A binder for this site on an NAD-dependent protein deacetylase faces a mixed chemical problem. The site's helices and loops present aromatic and aliphatic side chains among acids, bases and backbone groups. Covering nonpolar surface is generally favorable, while any polar group stripped of its water needs a new partner.

Target sequence: MGLAEEARRLARLLAGSRYAVAFTGAGVSTESGIPDFRGPQGLWRRVDPEVFSIEYFMEDPLGVWRLFAELFAGFRGARPNPAHHALARMEELGVVKTVITQNIDGLHQAAGSRRVIELHGSLRWARCTRCGHRVPLEEALREVEEGRLPRCPRCGGVLKPDAVFFGEPLPDDALREAYREAGRADLVLVVGSSLTVYPAALIPEYAARRGARLAIINLEPTSLDSLAVFVSRRRAGEILPAAARELEAMMGAR

Starting design, a 63-residue minibinder: NDDGDLANETPVEAVKGSRKYTSHAGVILGTSIIRLLEANKDGDPDSKKAYEKLKKHVKKYTR

All structures and binding outcomes here are computational predictions, not measured results. Each mutant is made from the parent, the best design so far, and compared with it.

## Mutant 1: position 46

Q: What follows from changing aspartate 46 to leucine in the binder's third helix?

A: The mutant ranks far lower. Asp46 lies against the target's Trp44 and Arg45 and forms a salt bridge with the arginine. With leucine, the model cannot place the binder reliably, which suggests that nonpolar bulk is no replacement for the charge pair.

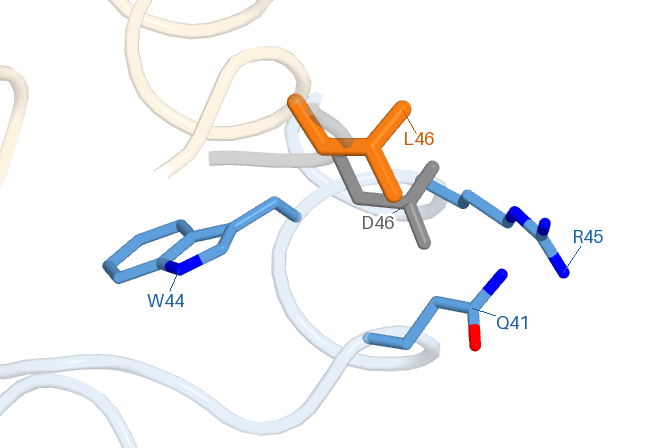
Aspartate 46 (gray) to leucine (orange), with the target's Gln41, Trp44 and Arg45 in blue. The close-ups each come from a single predicted structure, whose polar contacts are dashed; the discussion ignores those that don't recur across predictions.

## Mutant 2: position 11

Q: How does proline 11 to isoleucine, early in the binder's second helix, fare?

A: Predicted binding is stronger, and this mutant becomes the parent. Pro11 touches the target's Tyr206, whereas Ile11 meets its Arg176, Tyr179 and Arg180. Nearby, binder Val12 loses its contacts, binder Ala14 and Ser18 engage target Tyr179, and binder Val15 reaches target Leu175. The gain may come from this whole stretch settling differently against the target helix.

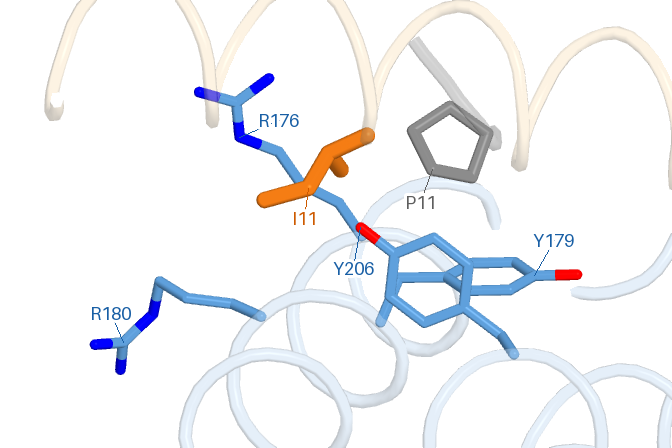
Proline 11 to isoleucine, with target Arg176, Tyr179, Arg180 and Tyr206.

## Mutant 3: position 28

Q: What is the effect of isoleucine 28 to asparagine in the binder's second helix?

A: The predicted effect is negative. Ile28 contacts the target's Gln102, His120 and Val197. Asparagine adds a hydrogen bond to His120 but loses Val197, and binder Ile11 parts from target Arg176. The new bond apparently does not repay the lost nonpolar contact and the cost of burying an amide.

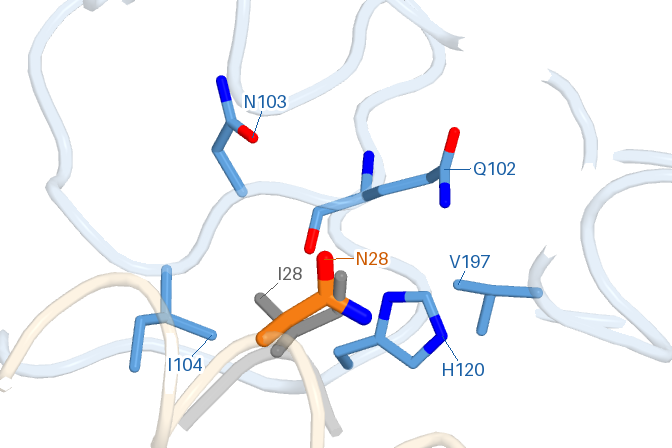
Isoleucine 28 to asparagine, with target Gln102, Ile104, His120 and Val197.

## Mutant 4: position 19

Q: Where does arginine 19 to lysine, in the same binder helix, rank?

A: It ranks about level with the parent and is not kept. Arg19 forms a salt bridge with the target's Asp172, which lysine only grazes. A positive charge near that acid may be enough, even without close pairing.

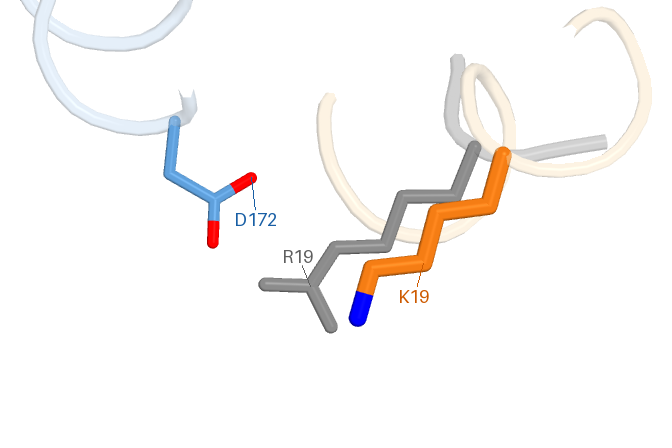
Arginine 19 to lysine, with target Asp172.

## Mutant 5: position 19

Q: And what of changing the binder's arginine 19 to methionine?

A: Predicted binding is much weaker. Methionine is long and flexible but cannot form the salt bridge to target Asp172, and no dependable complex emerges. The comparison with lysine points to the missing charge.

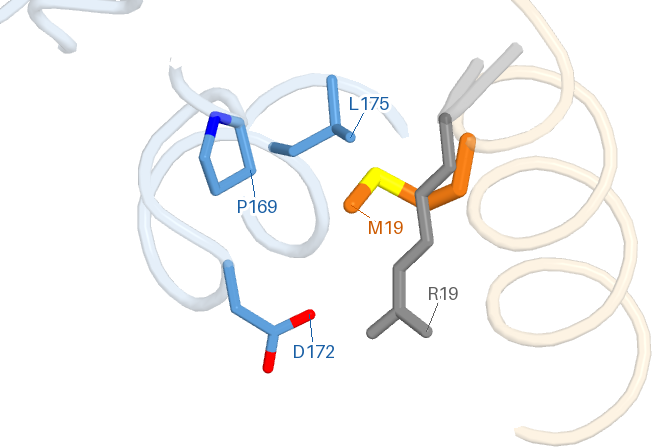
Arginine 19 to methionine, with target Pro169, Asp172 and Leu175.

## Mutant 6: position 27

Q: How does valine 27 to tyrosine in the binder's second helix compare?

A: It is predicted to impair binding severely. Val27 rests against the target's Val197, while the mutant's placement is uncertain. A large phenolic ring may not fit where a compact aliphatic group does.

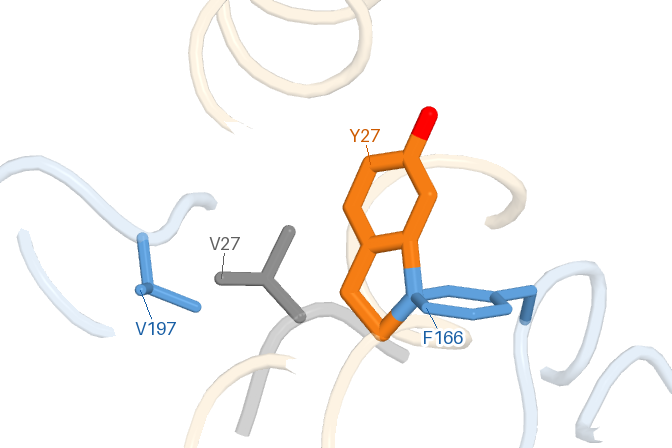
Valine 27 to tyrosine, with target Phe166 and Val197.

## Mutant 7: position 29

Q: What happens with leucine 29 to lysine, further along that binder helix?

A: This mutant ranks far below the parent. Leu29 sits against the rings of the target's Phe52 and Phe165. Lysine yields no trustworthy arrangement, probably because it brings a charge into an oily patch.

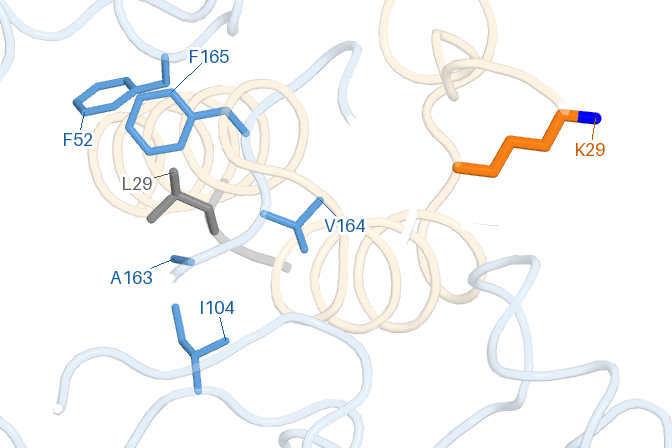
Leucine 29 to lysine, laid onto the parent's pose, with target Phe52, Ile104 and Phe165.

## Mutant 8: position 53

Q: What does lysine 53 to tyrosine do in the binder's third helix?

A: The predicted effect is strongly negative. Lys53 lies along the target's Asp48 and Pro49, pairing its charge with the aspartate. With tyrosine the model finds no convincing fit, plausibly because a neutral ring cannot supply that salt bridge.

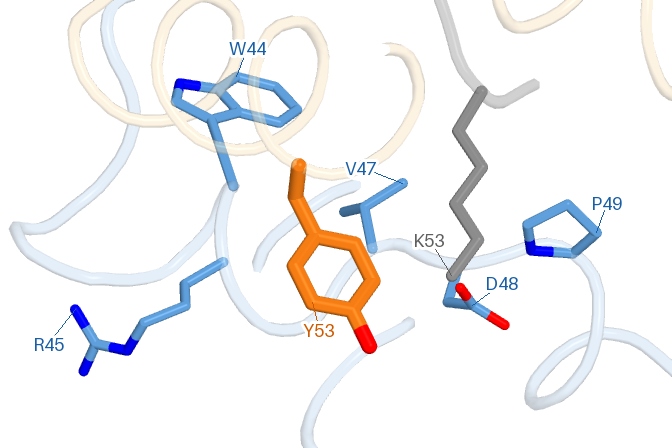
Lysine 53 to tyrosine, laid onto the parent's pose, with target Val47, Asp48 and Pro49.

## Mutant 9: position 24

Q: How does the binder respond to histidine 24 to tyrosine in its second helix?

A: It ranks much lower. His24 only brushes the target's Val197 and Tyr198, yet the mutant cannot be positioned with confidence. Such light contacts do not explain so large a loss.

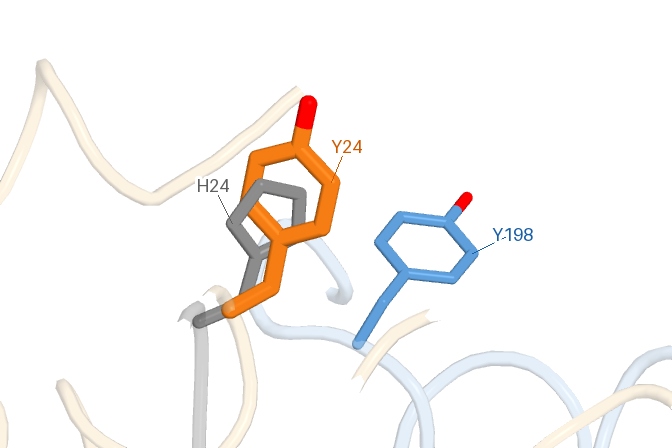
Histidine 24 to tyrosine, with target Tyr198.

## Mutant 10: position 21

Q: What comes of tyrosine 21 to isoleucine, a turn earlier in the binder?

A: Binding is predicted to be far weaker. Tyr21 covers the target's Tyr198, Pro199 and Leu202, and with isoleucine the bound arrangement is unresolved. The shorter, branched side chain probably cannot span the surface that the ring does.

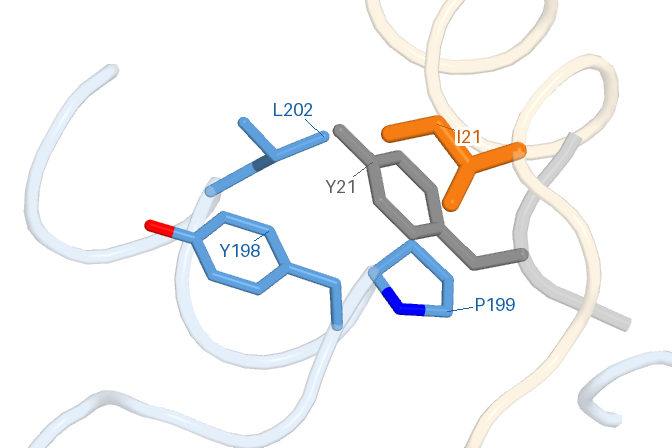
Tyrosine 21 to isoleucine, with target Tyr198, Pro199 and Leu202.

## Mutant 11: position 15

Q: Where does valine 15 to alanine, in the binder's second helix, stand?

A: It ranks far lower than the parent. Val15 nestles among the target's Leu175, Arg176 and Tyr179. The alanine mutant has no reliable placement, suggesting that valine's methyl groups fill an important space.

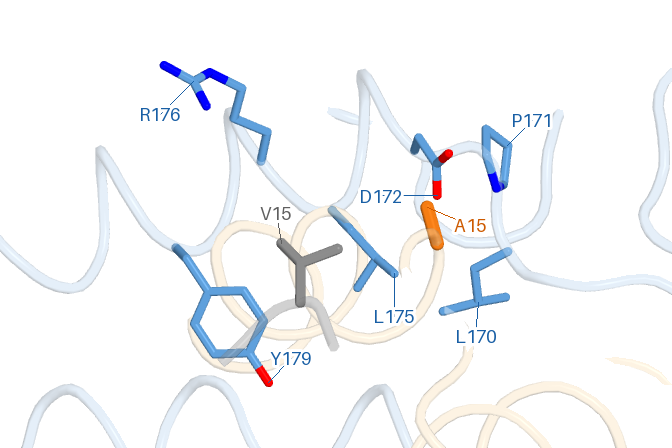
Valine 15 to alanine, laid onto the parent's pose, with target Leu175, Arg176 and Tyr179.

## Mutant 12: position 17

Q: What is the result of glycine 17 to arginine in the same binder helix?

A: The substitution is predicted to improve binding, and it joins Ile11 in the parent. Gly17 has no consistent target contact, and Arg17 sits near the target's Arg209, a like charge that does not explain the gain. Elsewhere, binder Glu9 gains a backbone hydrogen bond with target Tyr206, while binder Ile11 loses target Arg176. That bond may contribute, as may a steadier helix once the flexible glycine is gone.

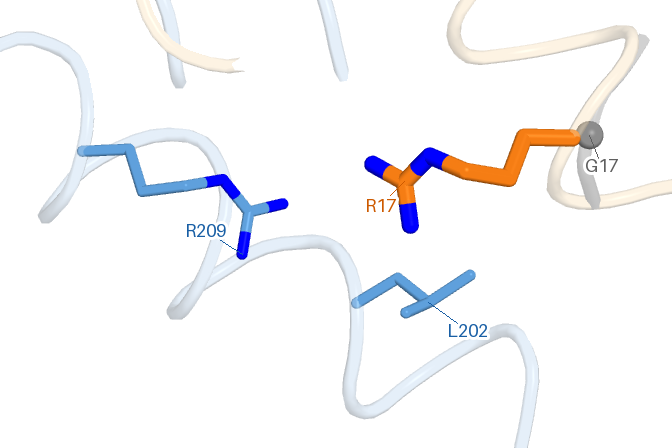
Glycine 17 to arginine, with target Leu202 and Arg209.

## Mutant 13: position 19

Q: How does the binder's arginine 19 to valine fare in this parent?

A: The predicted effect is large and negative. Here Arg19 pairs with target Asp172 and hydrogen-bonds to the backbone of target Leu170. Valine's side chain can do neither, and the model settles on no clear complex. As with methionine, loss of the charge is the likely cause.

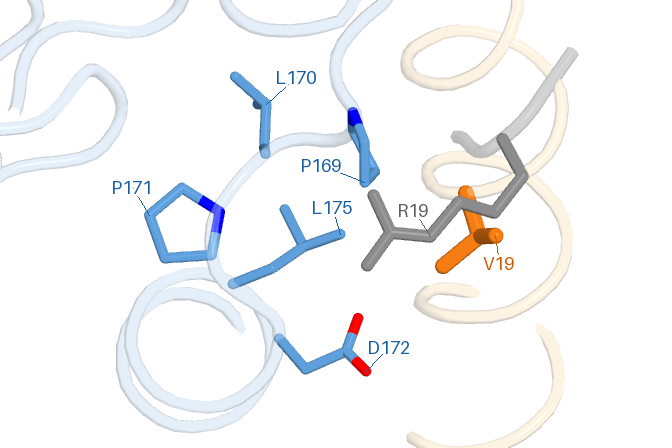
Arginine 19 to valine, with target Leu170, Asp172 and Leu175.

## Mutant 14: position 47

Q: What follows from serine 47 to alanine in the binder's third helix?

A: The mutant ranks higher and becomes the parent. Both side chains touch the target's Trp44, so no new contact accounts for the gain. Alanine favors helices and carries no hydroxyl to desolvate beside the indole ring, and either property could help.

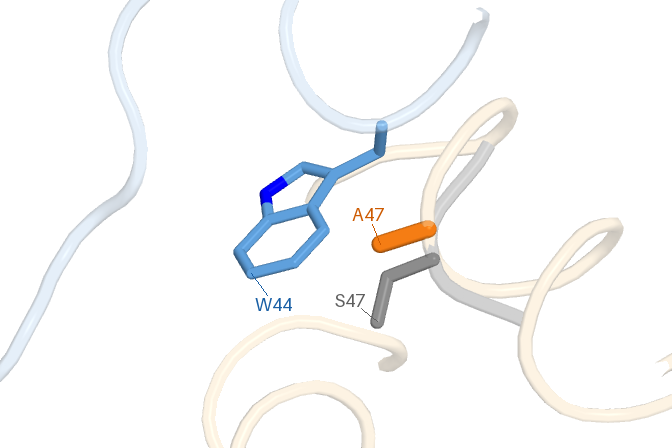
Serine 47 to alanine, with target Trp44.

## Mutant 15: position 31

Q: What does threonine 31 to glutamine do in the binder's second helix?

A: Predicted binding is essentially unchanged, so the parent stays. Thr31 has no regular partner, and glutamine just skims the target's Val197. Binder Leu36 also picks up target Phe37, with no evident benefit.

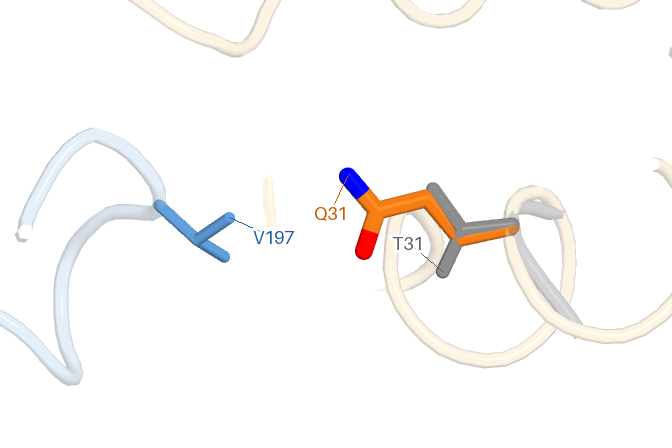
Threonine 31 to glutamine, with target Val197.

## Mutant 16: position 35

Q: How does arginine 35 to methionine, a turn further along the binder, compare?

A: It is predicted to impair binding. Methionine keeps arginine's contact with target Ile34 but loses the hydrogen bond to the backbone of target Gly33. Binder Arg19 also loses its bond to target Leu170 and comes near the like charge of target Arg176. These polar changes probably account for the drop.

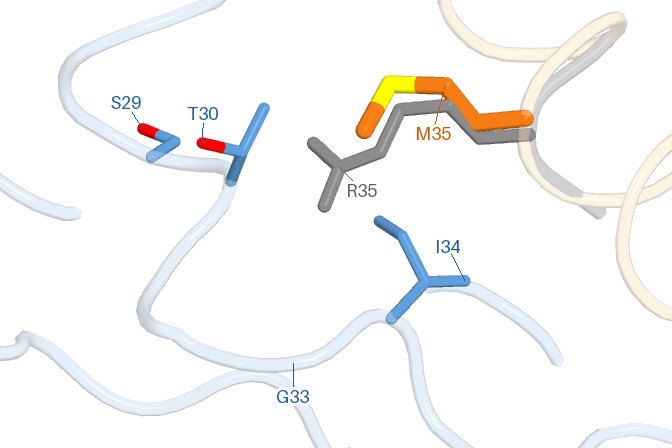
Arginine 35 to methionine, with target Ser29, Thr30, Gly33 and Ile34.

## Mutant 17: position 18

Q: What follows from serine 18 to alanine in the binder's second helix?

A: Predicted binding is weaker. Ser18 touches the target's Leu175 and Pro199 and hydrogen-bonds to its Tyr179. Alanine lies against the same residues but cannot make that bond. Unlike the serine formerly at binder position 47, this one has a polar partner on the target, which seems to make its hydroxyl worth keeping.

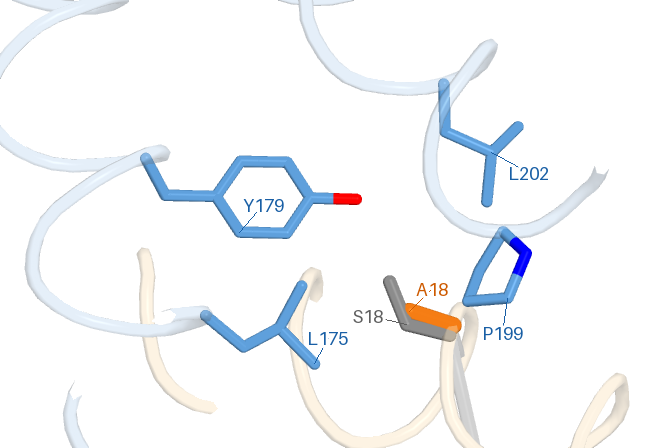
Serine 18 to alanine, with target Leu175, Tyr179 and Pro199.

## Mutant 18: position 23

Q: What is the effect of serine 23 to aspartate in the same binder helix?

A: The predicted effect is about neutral, and the substitution is not carried forward. Neither residue makes lasting contact with the target, so the new charge probably stays in solvent.

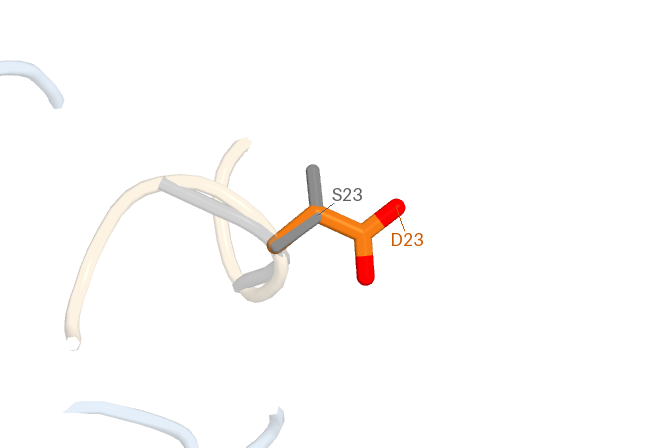
Serine 23 to aspartate, with no target residue close enough to draw.

## What this target wants

The best design combines proline 11 to isoleucine, glycine 17 to arginine and serine 47 to alanine. It ranks far higher than the starting design, and its interface is predicted with confidence.

Its sequence: NDDGDLANETIVEAVKRSRKYTSHAGVILGTSIIRLLEANKDGDPDAKKAYEKLKKHVKKYTR

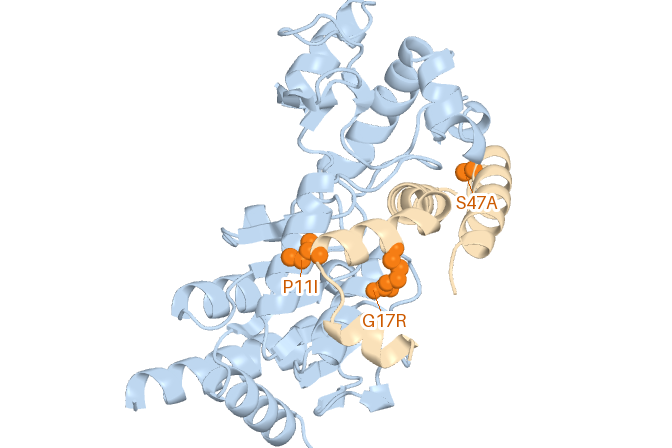
The final complex, with the target in pale blue, the binder in pale orange and side chains that differ from the start as orange spheres.

The predictions favor a long second helix whose nonpolar side chains match the target in size and shape. Binder Ile11 and Val15 lie against the target helix bearing Tyr179, and binder Tyr21 spreads its ring over target Tyr198, Pro199 and Leu202. Aliphatic residues follow, with binder Val27 and Ile28 at target Val197 and binder Leu29 against target Phe52 and Phe165.

Around this core, they favor polar groups that have partners. On the binder, that means a positive charge at 19 for target Asp172, lysine at 53 for target Asp48, aspartate at 46 for target Arg45, a small hydroxyl at 18 for target Tyr179, and arginine at 35 for the backbone of target Gly33. Helix-friendly arginine and alanine are preferred at binder positions 17 and 47, respectively, while positions 23 and 31 tolerate the polar substitutions tried.

The predictions argue against replacing salt-bridging residues with neutral ones, putting polar or charged groups at binder positions 28 and 29, shrinking 15 or 21, and placing tyrosine at 24 or 27.